The starting design is a nanobody (VHH) modelled against a bacterial methylated-DNA-[protein]-cysteine S-methyltransferase DNA binding domain-containing protein. Every structure and binding outcome described here is a computed prediction, and none has been measured.

Target sequence, possibly one domain of the protein: MIGPNFYERVYDFVRQVPRGQVVTYGQVAACLGAPRSSRAVGYALRALTADNDVPWHRVVNHRGQISPRYPAESPMLQRLLLEDEGVRFDTQSRIDLSVYRWHPEEAGM

Starting nanobody: QVQLQESGGGLVQAGGSLRLSCAASGSISGIRVIGWYRQAPGKEREFVAAINSLFNTIYRDSVKGRFTISRDNAKNTVYLQMNSLKPEDTAVYYCAAVLYLGLTFLFYWGQGTQVTVSS

The two are predicted to dock like this:
Amino acid sequence: MIGPNFYERVYDFVRQVPRGQVVTYGQVAACLGAPRSSRAVGYALRALTADNDVPWHRVVNHRGQISPRYPAESPMLQRLLLEDEGVRFDTQSRIDLSVYRWHPEEAGM
Amino acid sequence: QVQLQESGGGLVQAGGSLRLSCAASGSISGIRVIGWYRQAPGKEREFVAAINSLFNTIYRDSVKGRFTISRDNAKNTVYLQMNSLKPEDTAVYYCAAVLYLGLTFLFYWGQGTQVTVSS
Repeated sequence: MIGPNFYERVYDFVRQVPRGQVVTYGQVAACLGAPRSSRAVGYALRALTADNDVPWHRVVNHRGQISPRYPAESPMLQRLLLEDEGVRFDTQSRIDLSVYRWHPEEAGM
Repeated sequence: QVQLQESGGGLVQAGGSLRLSCAASGSISGIRVIGWYRQAPGKEREFVAAINSLFNTIYRDSVKGRFTISRDNAKNTVYLQMNSLKPEDTAVYYCAAVLYLGLTFLFYWGQGTQVTVSS
């Protein structure tokens, strides 16, 4: 069970991810002191309402890929938003995390 | 605030063509992605196509090769060229825009334009 303010801590962290950079679900979990809770990060982001200020599109999986999800256009829209920010995908639809991963000073990732 | 006005809908026979337009006005400097959704009676609204400010495009599979989205930044207008229309394309077509407001984005929707494809 995640602590009572875990969702809000996820949102606060993701709000800081700069335009044109990405983080992984596992990176968010680790930076919040819950390194085994990457799935809970996913649940927190899926709980966001449409009217939110969290750049959830900048969160990707550990392979630098956008996870499939319903509705099917949601991952396509996420890619289009990231591309608009200058993020490139390779021919396998992967983001090069060595180029695009955000490294906040506090996270030590 | 962004305002979106769709036009170009109408009645057309199967196999025909229509061109939808979406003119954006108001505070449009933040529009990064603009596109089209459609909703047939009794069905959920579904994605059709979108284009970003760098002209990258995405399409629903069922319209690929028949529909083309394009963008004229000088006119703040996005177009959906619909060719080889089928009765299943009958729907209200909605323009949608995604803007960044600082670190977030919001969807803005037009009022919709009816497309009816007779067999």

Residues are numbered sequentially along each chain, without an antibody numbering scheme. The nanobody sits mainly on a target helix that presents hydrophobic Met76, Leu77, Leu80 and Leu81, followed by acidic Glu83 and Asp84. Binder Val33 in CDR1 and Ile58 in CDR2 rest on Leu80, while binder Asn52, Ser53 and Leu54 gather around Asp84. Framework Phe47 meets target Glu73 and Met76. From CDR3, Tyr100 lies against target His57, and Phe105 against target Trp56 and Leu81. Each variant is compared with the template, the best design so far.

The first variant carries L103N, at a CDR3 leucine with no consistent target contact. The mutation is predicted to be harmless but brings no gain, so the template stays. The asparagine finds no steady partner either. The nanobody shifts, bringing its Tyr37 against target Glu73 and Leu77 while its Asn52 loses a hydrogen bond to the target backbone. These and other exchanges may roughly cancel.

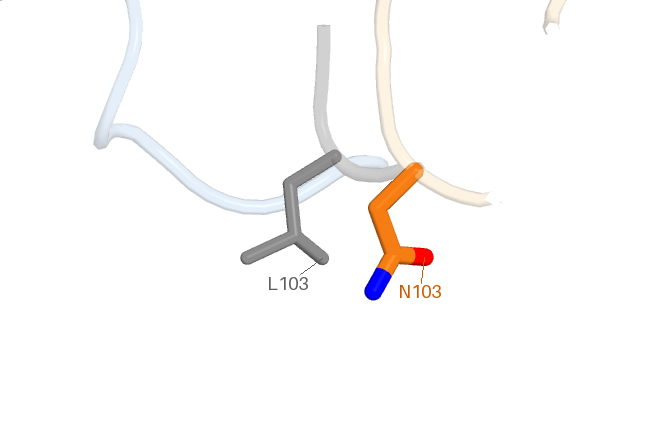
L103N is shown with the old binder laid onto the new pose, the old side chain gray and the new one orange, while target residues, blue in close-ups, are too distant to appear. Throughout, dashed lines are the polar contacts of just the one model drawn; the discussion ignores those that don't recur across predictions.

T104G removes the side chain of the neighboring CDR3 threonine, which only grazes target Asn52. This is predicted to be helpful, and the variant becomes the template. Gly104 merely brushes target Thr49 and Ala50, so direct contact explains little. Glycine can adopt backbone angles that are difficult for threonine, which may let the loop settle better against the target.

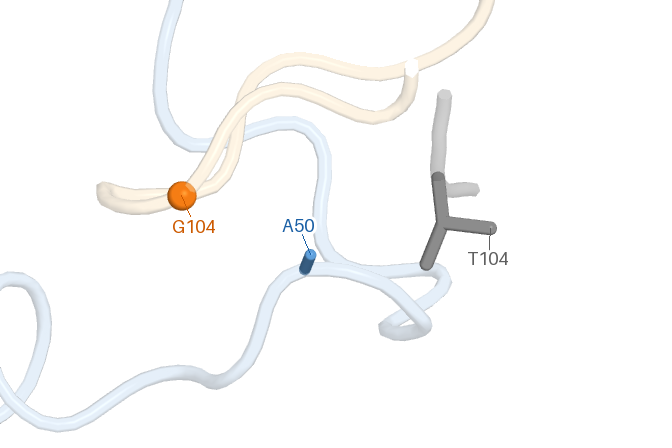
T104G beside target Ala50, with the old binder superposed on the new pose.

G104I replaces that glycine, and its faint contact with target Thr49 and Ala50, with a hydrophobic residue. The change is predicted to be harmful, and Gly104 stays. Isoleucine only skims target Asn52, as threonine did. Both residues branch next to the backbone, so both probably restrict the loop without offering useful packing in return.

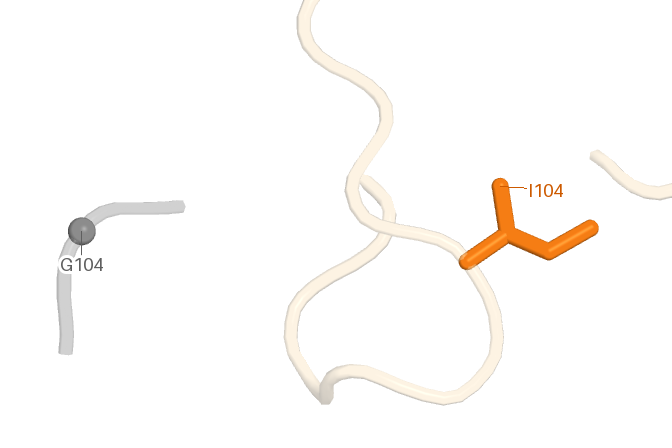
G104I, with the old binder superposed on the new pose and no target residue near enough to draw.

In CDR2, N52R changes an asparagine that hydrogen bonds to the backbone of target Leu80 and lies against Leu80 and Asp84. It is predicted to be very harmful and is dropped. The variant cannot be placed reliably on the target, leaving no new contacts to interpret. Arginine might look attractive near an acidic patch, but it is probably too long for a position so close to the helix backbone.

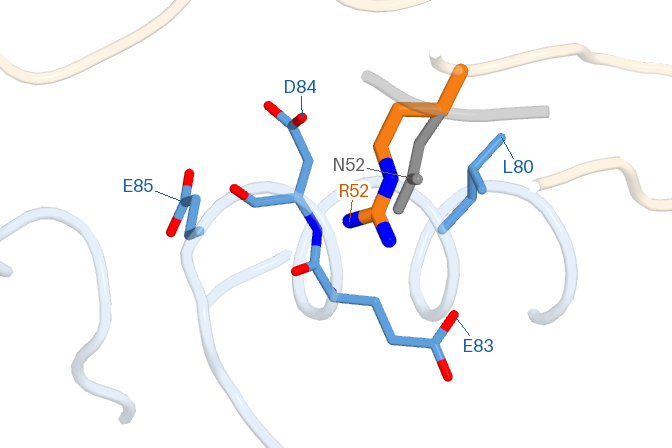
N52R with target Leu80, Glu83, Asp84 and Glu85.

Binder Ile58 covers target Met76, Leu77 and Leu80 in the template, and I58M makes it unbranched and more flexible. The swap is predicted to be harmless, with no advantage that would carry it forward. Methionine keeps Met76 and Leu80 and trades Leu77 for Arg79, while binder Phe107 gains contact with target Ala50. One hydrophobic arrangement seems about as good as the other.

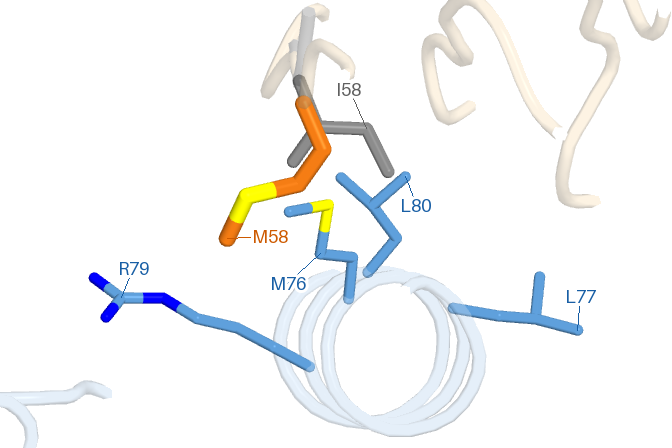
I58M among target Met76, Leu77, Arg79 and Leu80.

N56V alters a CDR2 asparagine that leans on target Glu83. Valine is predicted to be harmful here, so the template is unchanged. It contacts target Leu80 instead of Glu83. A polar side chain may suit the acidic neighbor better, and the added hydrophobic contact apparently does not compensate.

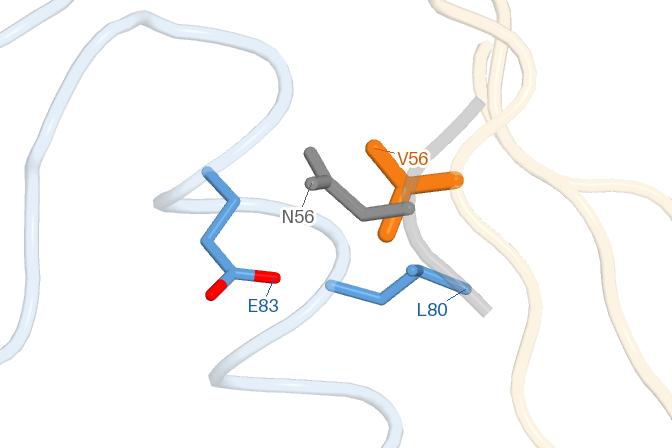
N56V near target Leu80 and Glu83.

L103N is now made on the Gly104 template, where the binder's leucine rests against target Arg46. In this setting it is predicted to be harmful and is not kept. Asn103 hydrogen bonds to the backbone of target Arg15 and Val17 and to target Arg58, and it touches Pro55. Binder Arg32 also no longer sits near the like charge of target Arg19. These changes look favorable and do not explain the result, a reminder that extra hydrogen bonds need not improve a design.

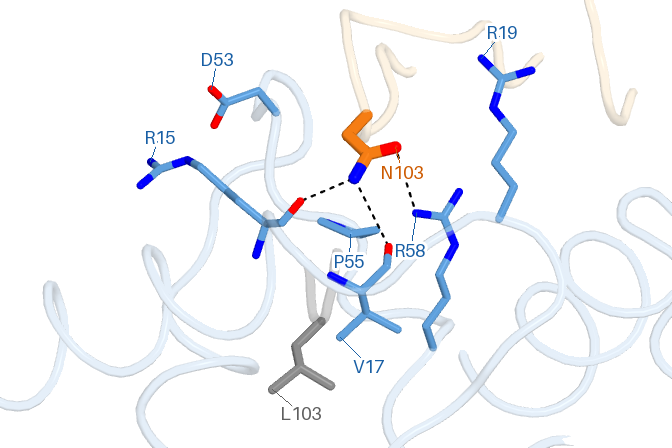
L103N with target Arg15, Val17, Pro55 and Arg58, the old binder superposed on the new pose.

N56Y puts an aromatic ring in place of the binder asparagine beside target Glu83. The mutation is predicted to be harmful, and Asn56 remains. Tyrosine still lies against Glu83 but adds no new interaction. As with valine, a stiff and less polar side chain may be a poor match for this charged edge of the site.

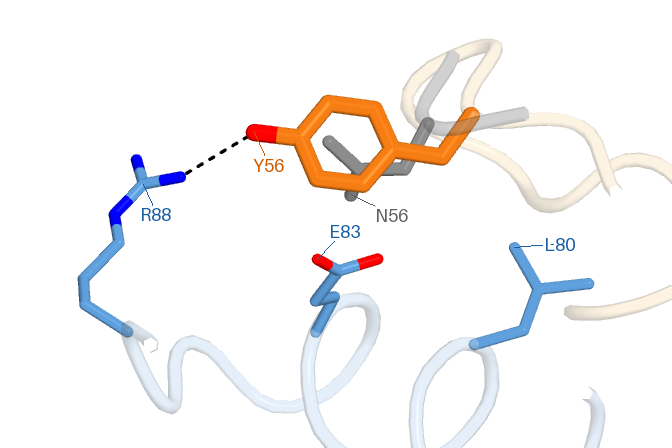
N56Y with target Leu80, Glu83 and Arg88.

I58Q introduces an amide where the binder's isoleucine meets target Met76, Leu77 and Leu80. Glutamine is predicted to be helpful and joins Gly104 in the template. It retains contact with Met76 and Leu80, and binder Tyr37 now reaches target Glu73. Methionine is also unbranched yet gives no gain, so the polar tip may be the difference: glutamine can lay its carbon stem on the helix while its amide tolerates water.

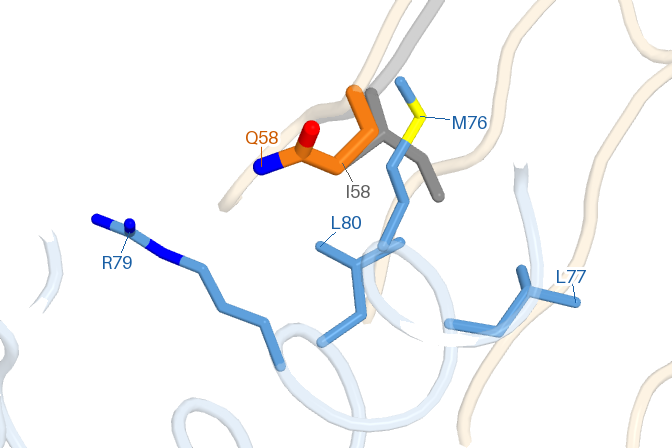
I58Q alongside target Met76, Leu77, Arg79 and Leu80.

With Gln58 and Gly104 in place, L103N replaces a leucine that touches target Arg46 and shares a backbone hydrogen bond with target Leu48. Here the mutation is predicted to be helpful, and it enters the template. Asn103 hydrogen bonds to the backbone of target Arg15 and sits against Pro55. Binder Val33, Gln58 and Tyr100 gain contacts with target Leu77, Arg79 and Arg19, respectively, while binder Tyr37 and Phe47 leave target Glu73.

The close approach of binder Arg32 to target Arg19 disappears too, but that also happens in the previous L103N variant, so it is unlikely to be the whole reason. The two backgrounds differ only at position 58, suggesting that CDR2 and CDR3 jointly determine how the nanobody sits.

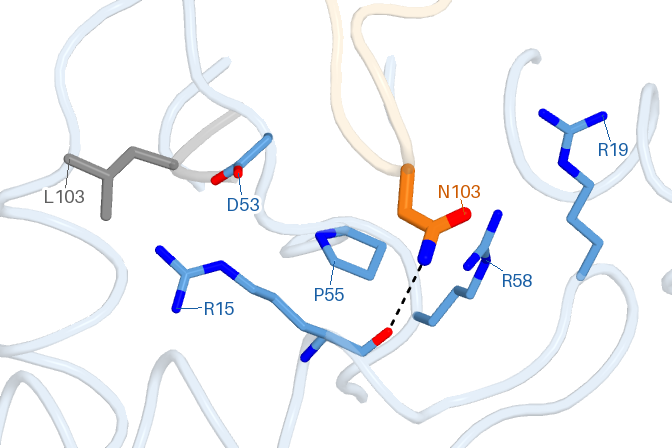
L103N near target Arg15, Arg19 and Pro55, with the old binder superposed on the new pose.

N52L exchanges the binder asparagine that contacts target Asp84 and bonds to the Leu80 backbone for a nonpolar residue of similar size. It is predicted to be severely harmful and is discarded. No dependable pose emerges. Leucine cannot form the side-chain hydrogen bond, and together with the arginine result this suggests that the position needs both compactness and polarity.

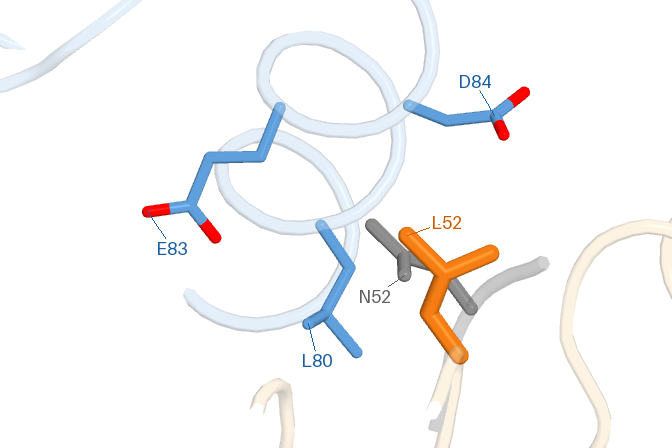
N52L with target Leu80, Glu83 and Asp84.

Next door, S53I changes a serine that hydrogen bonds to target Asp84 through both its backbone and its hydroxyl. Isoleucine is predicted to be very harmful, so Ser53 stays. The new residue touches Asp84 but makes neither bond. Binder Gln58 also loses target Arg79, and binder Phe105 loses target Trp56. Covering a carboxylate with hydrocarbon while removing its hydrogen bond partners is probably costly.

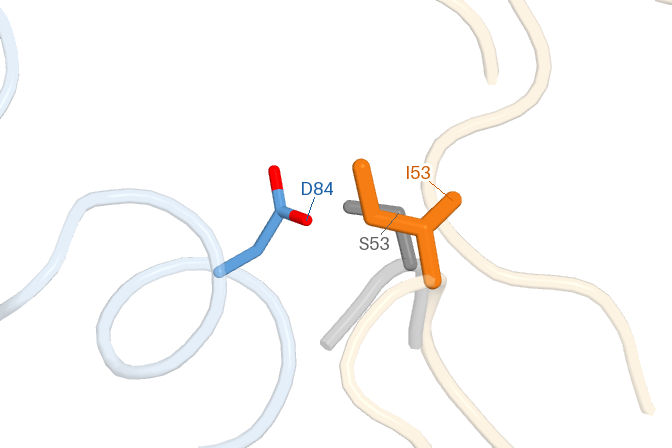
S53I beside target Asp84.

V33M lengthens the CDR1 valine nestled among target Leu77, Leu80 and Leu81. This mutation is predicted to be strongly harmful and is left behind. Methionine touches the same leucines, but binder Gln58 and Phe105 again part from target Arg79 and Trp56. Valine probably fills the available space already, so a longer side chain may disturb the fit elsewhere.

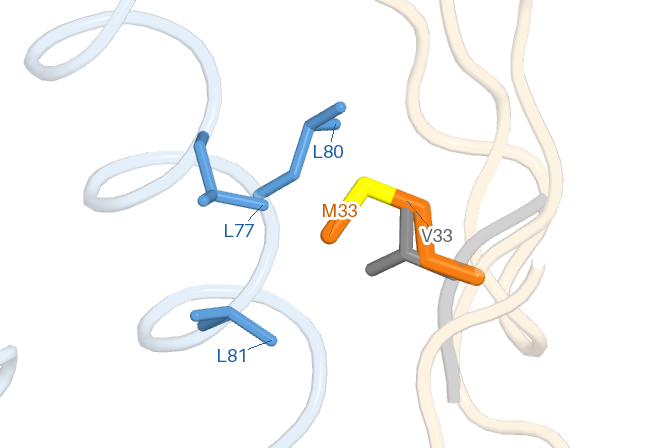
V33M among target Leu77, Leu80 and Leu81.

In CDR3, L101T shortens a leucine that lies against target Asn52. The substitution is predicted to be harmful, and the template keeps Leu101. Threonine hardly reaches that asparagine. Leucine's length seems to provide useful surface contact, even though its partner is polar.

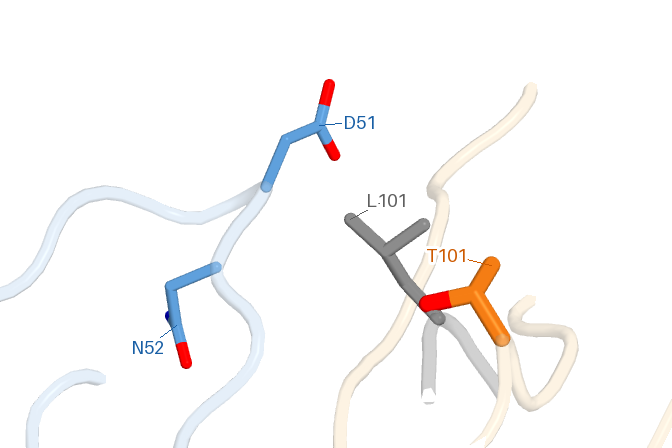
L101T with target Asp51 and Asn52.

N56R places a positive charge where the binder's asparagine meets target Glu83. Arginine is predicted to be harmless but no better, so it is not adopted. It preserves the contact and forms a salt bridge with Glu83. The cost of ordering a long side chain and displacing water may offset that attraction. Compared with valine and tyrosine, it supports a preference for strongly polar residues here.

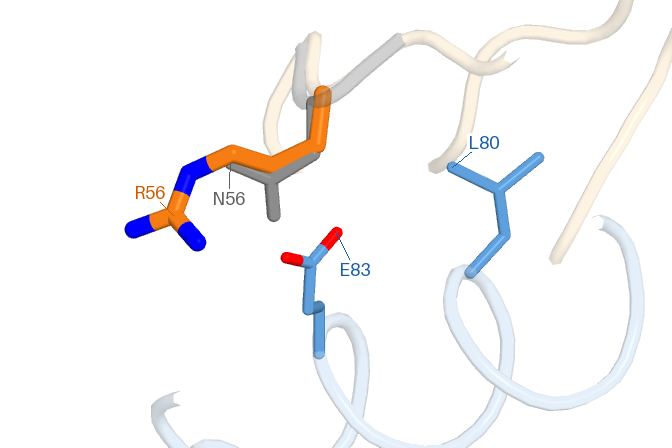
N56R near target Leu80 and Glu83.

A50K puts lysine at a CDR2 alanine that lies just within reach of target Leu80. The change is predicted to be very harmful, and the binder keeps Ala50. The variant has no trustworthy pose. A likely explanation is that a long, charged side chain finds neither room nor a partner over the hydrophobic face of the helix. Light contact does not necessarily mean there is space to fill.

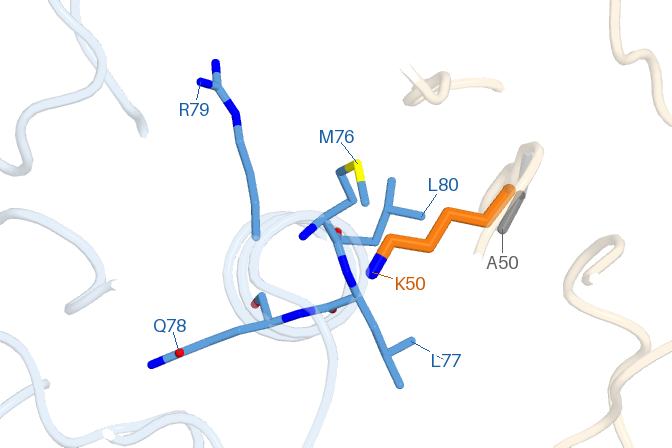
A50K with target Met76, Leu77 and Leu80, the variant superposed on the earlier design's pose.

The best design overall is I58Q+L103N+T104G, which is predicted to be far better than the start and has a confidently modelled interface.

Final nanobody: QVQLQESGGGLVQAGGSLRLSCAASGSISGIRVIGWYRQAPGKEREFVAAINSLFNTQYRDSVKGRFTISRDNAKNTVYLQMNSLKPEDTAVYYCAAVLYLGNGFLFYWGQGTQVTVSS

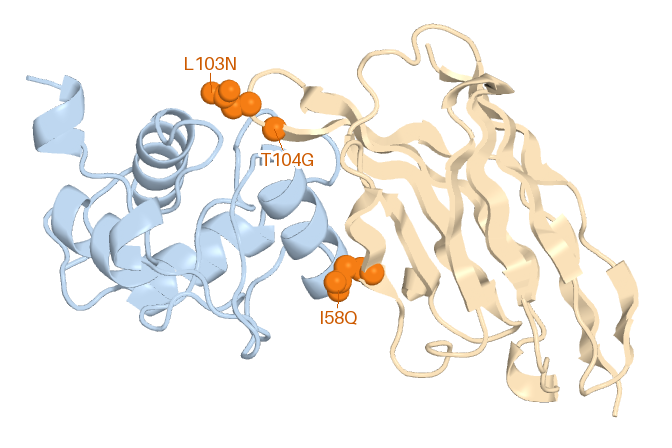
The whole final complex, with the target pale blue, the binder pale orange and the side chains that differ from the start as orange spheres.

The predictions favor a binder that fits closely over the target helix. Over its hydrophobic face, they favor small side chains, valine at binder position 33 and alanine at 50, with glutamine at 58 along target Met76, Arg79 and Leu80. At the acidic end, they favor compact hydrogen bond donors: binder Asn52 for the backbone of target Leu80, and binder Ser53 for target Asp84, which also forms a salt bridge with binder Arg32 in the final model. Binder position 56, beside target Glu83, suits polar asparagine or arginine.

In CDR3, the predictions favor leucine at 101, glycine at 104 and, with Gln58 and Gly104 present, asparagine at 103. In the final model, binder Gly104 and Phe105 pair their backbones with those of target Asp53 and Asn52, and Phe105 rests on target Trp56, His57 and Leu81. The predictions disfavor branched residues at binder position 104, valine or tyrosine at 56, and threonine at 101. They weigh most heavily against long side chains at binder positions 33 and 50, and against giving up the short hydrogen bonding side chains at 52 and 53.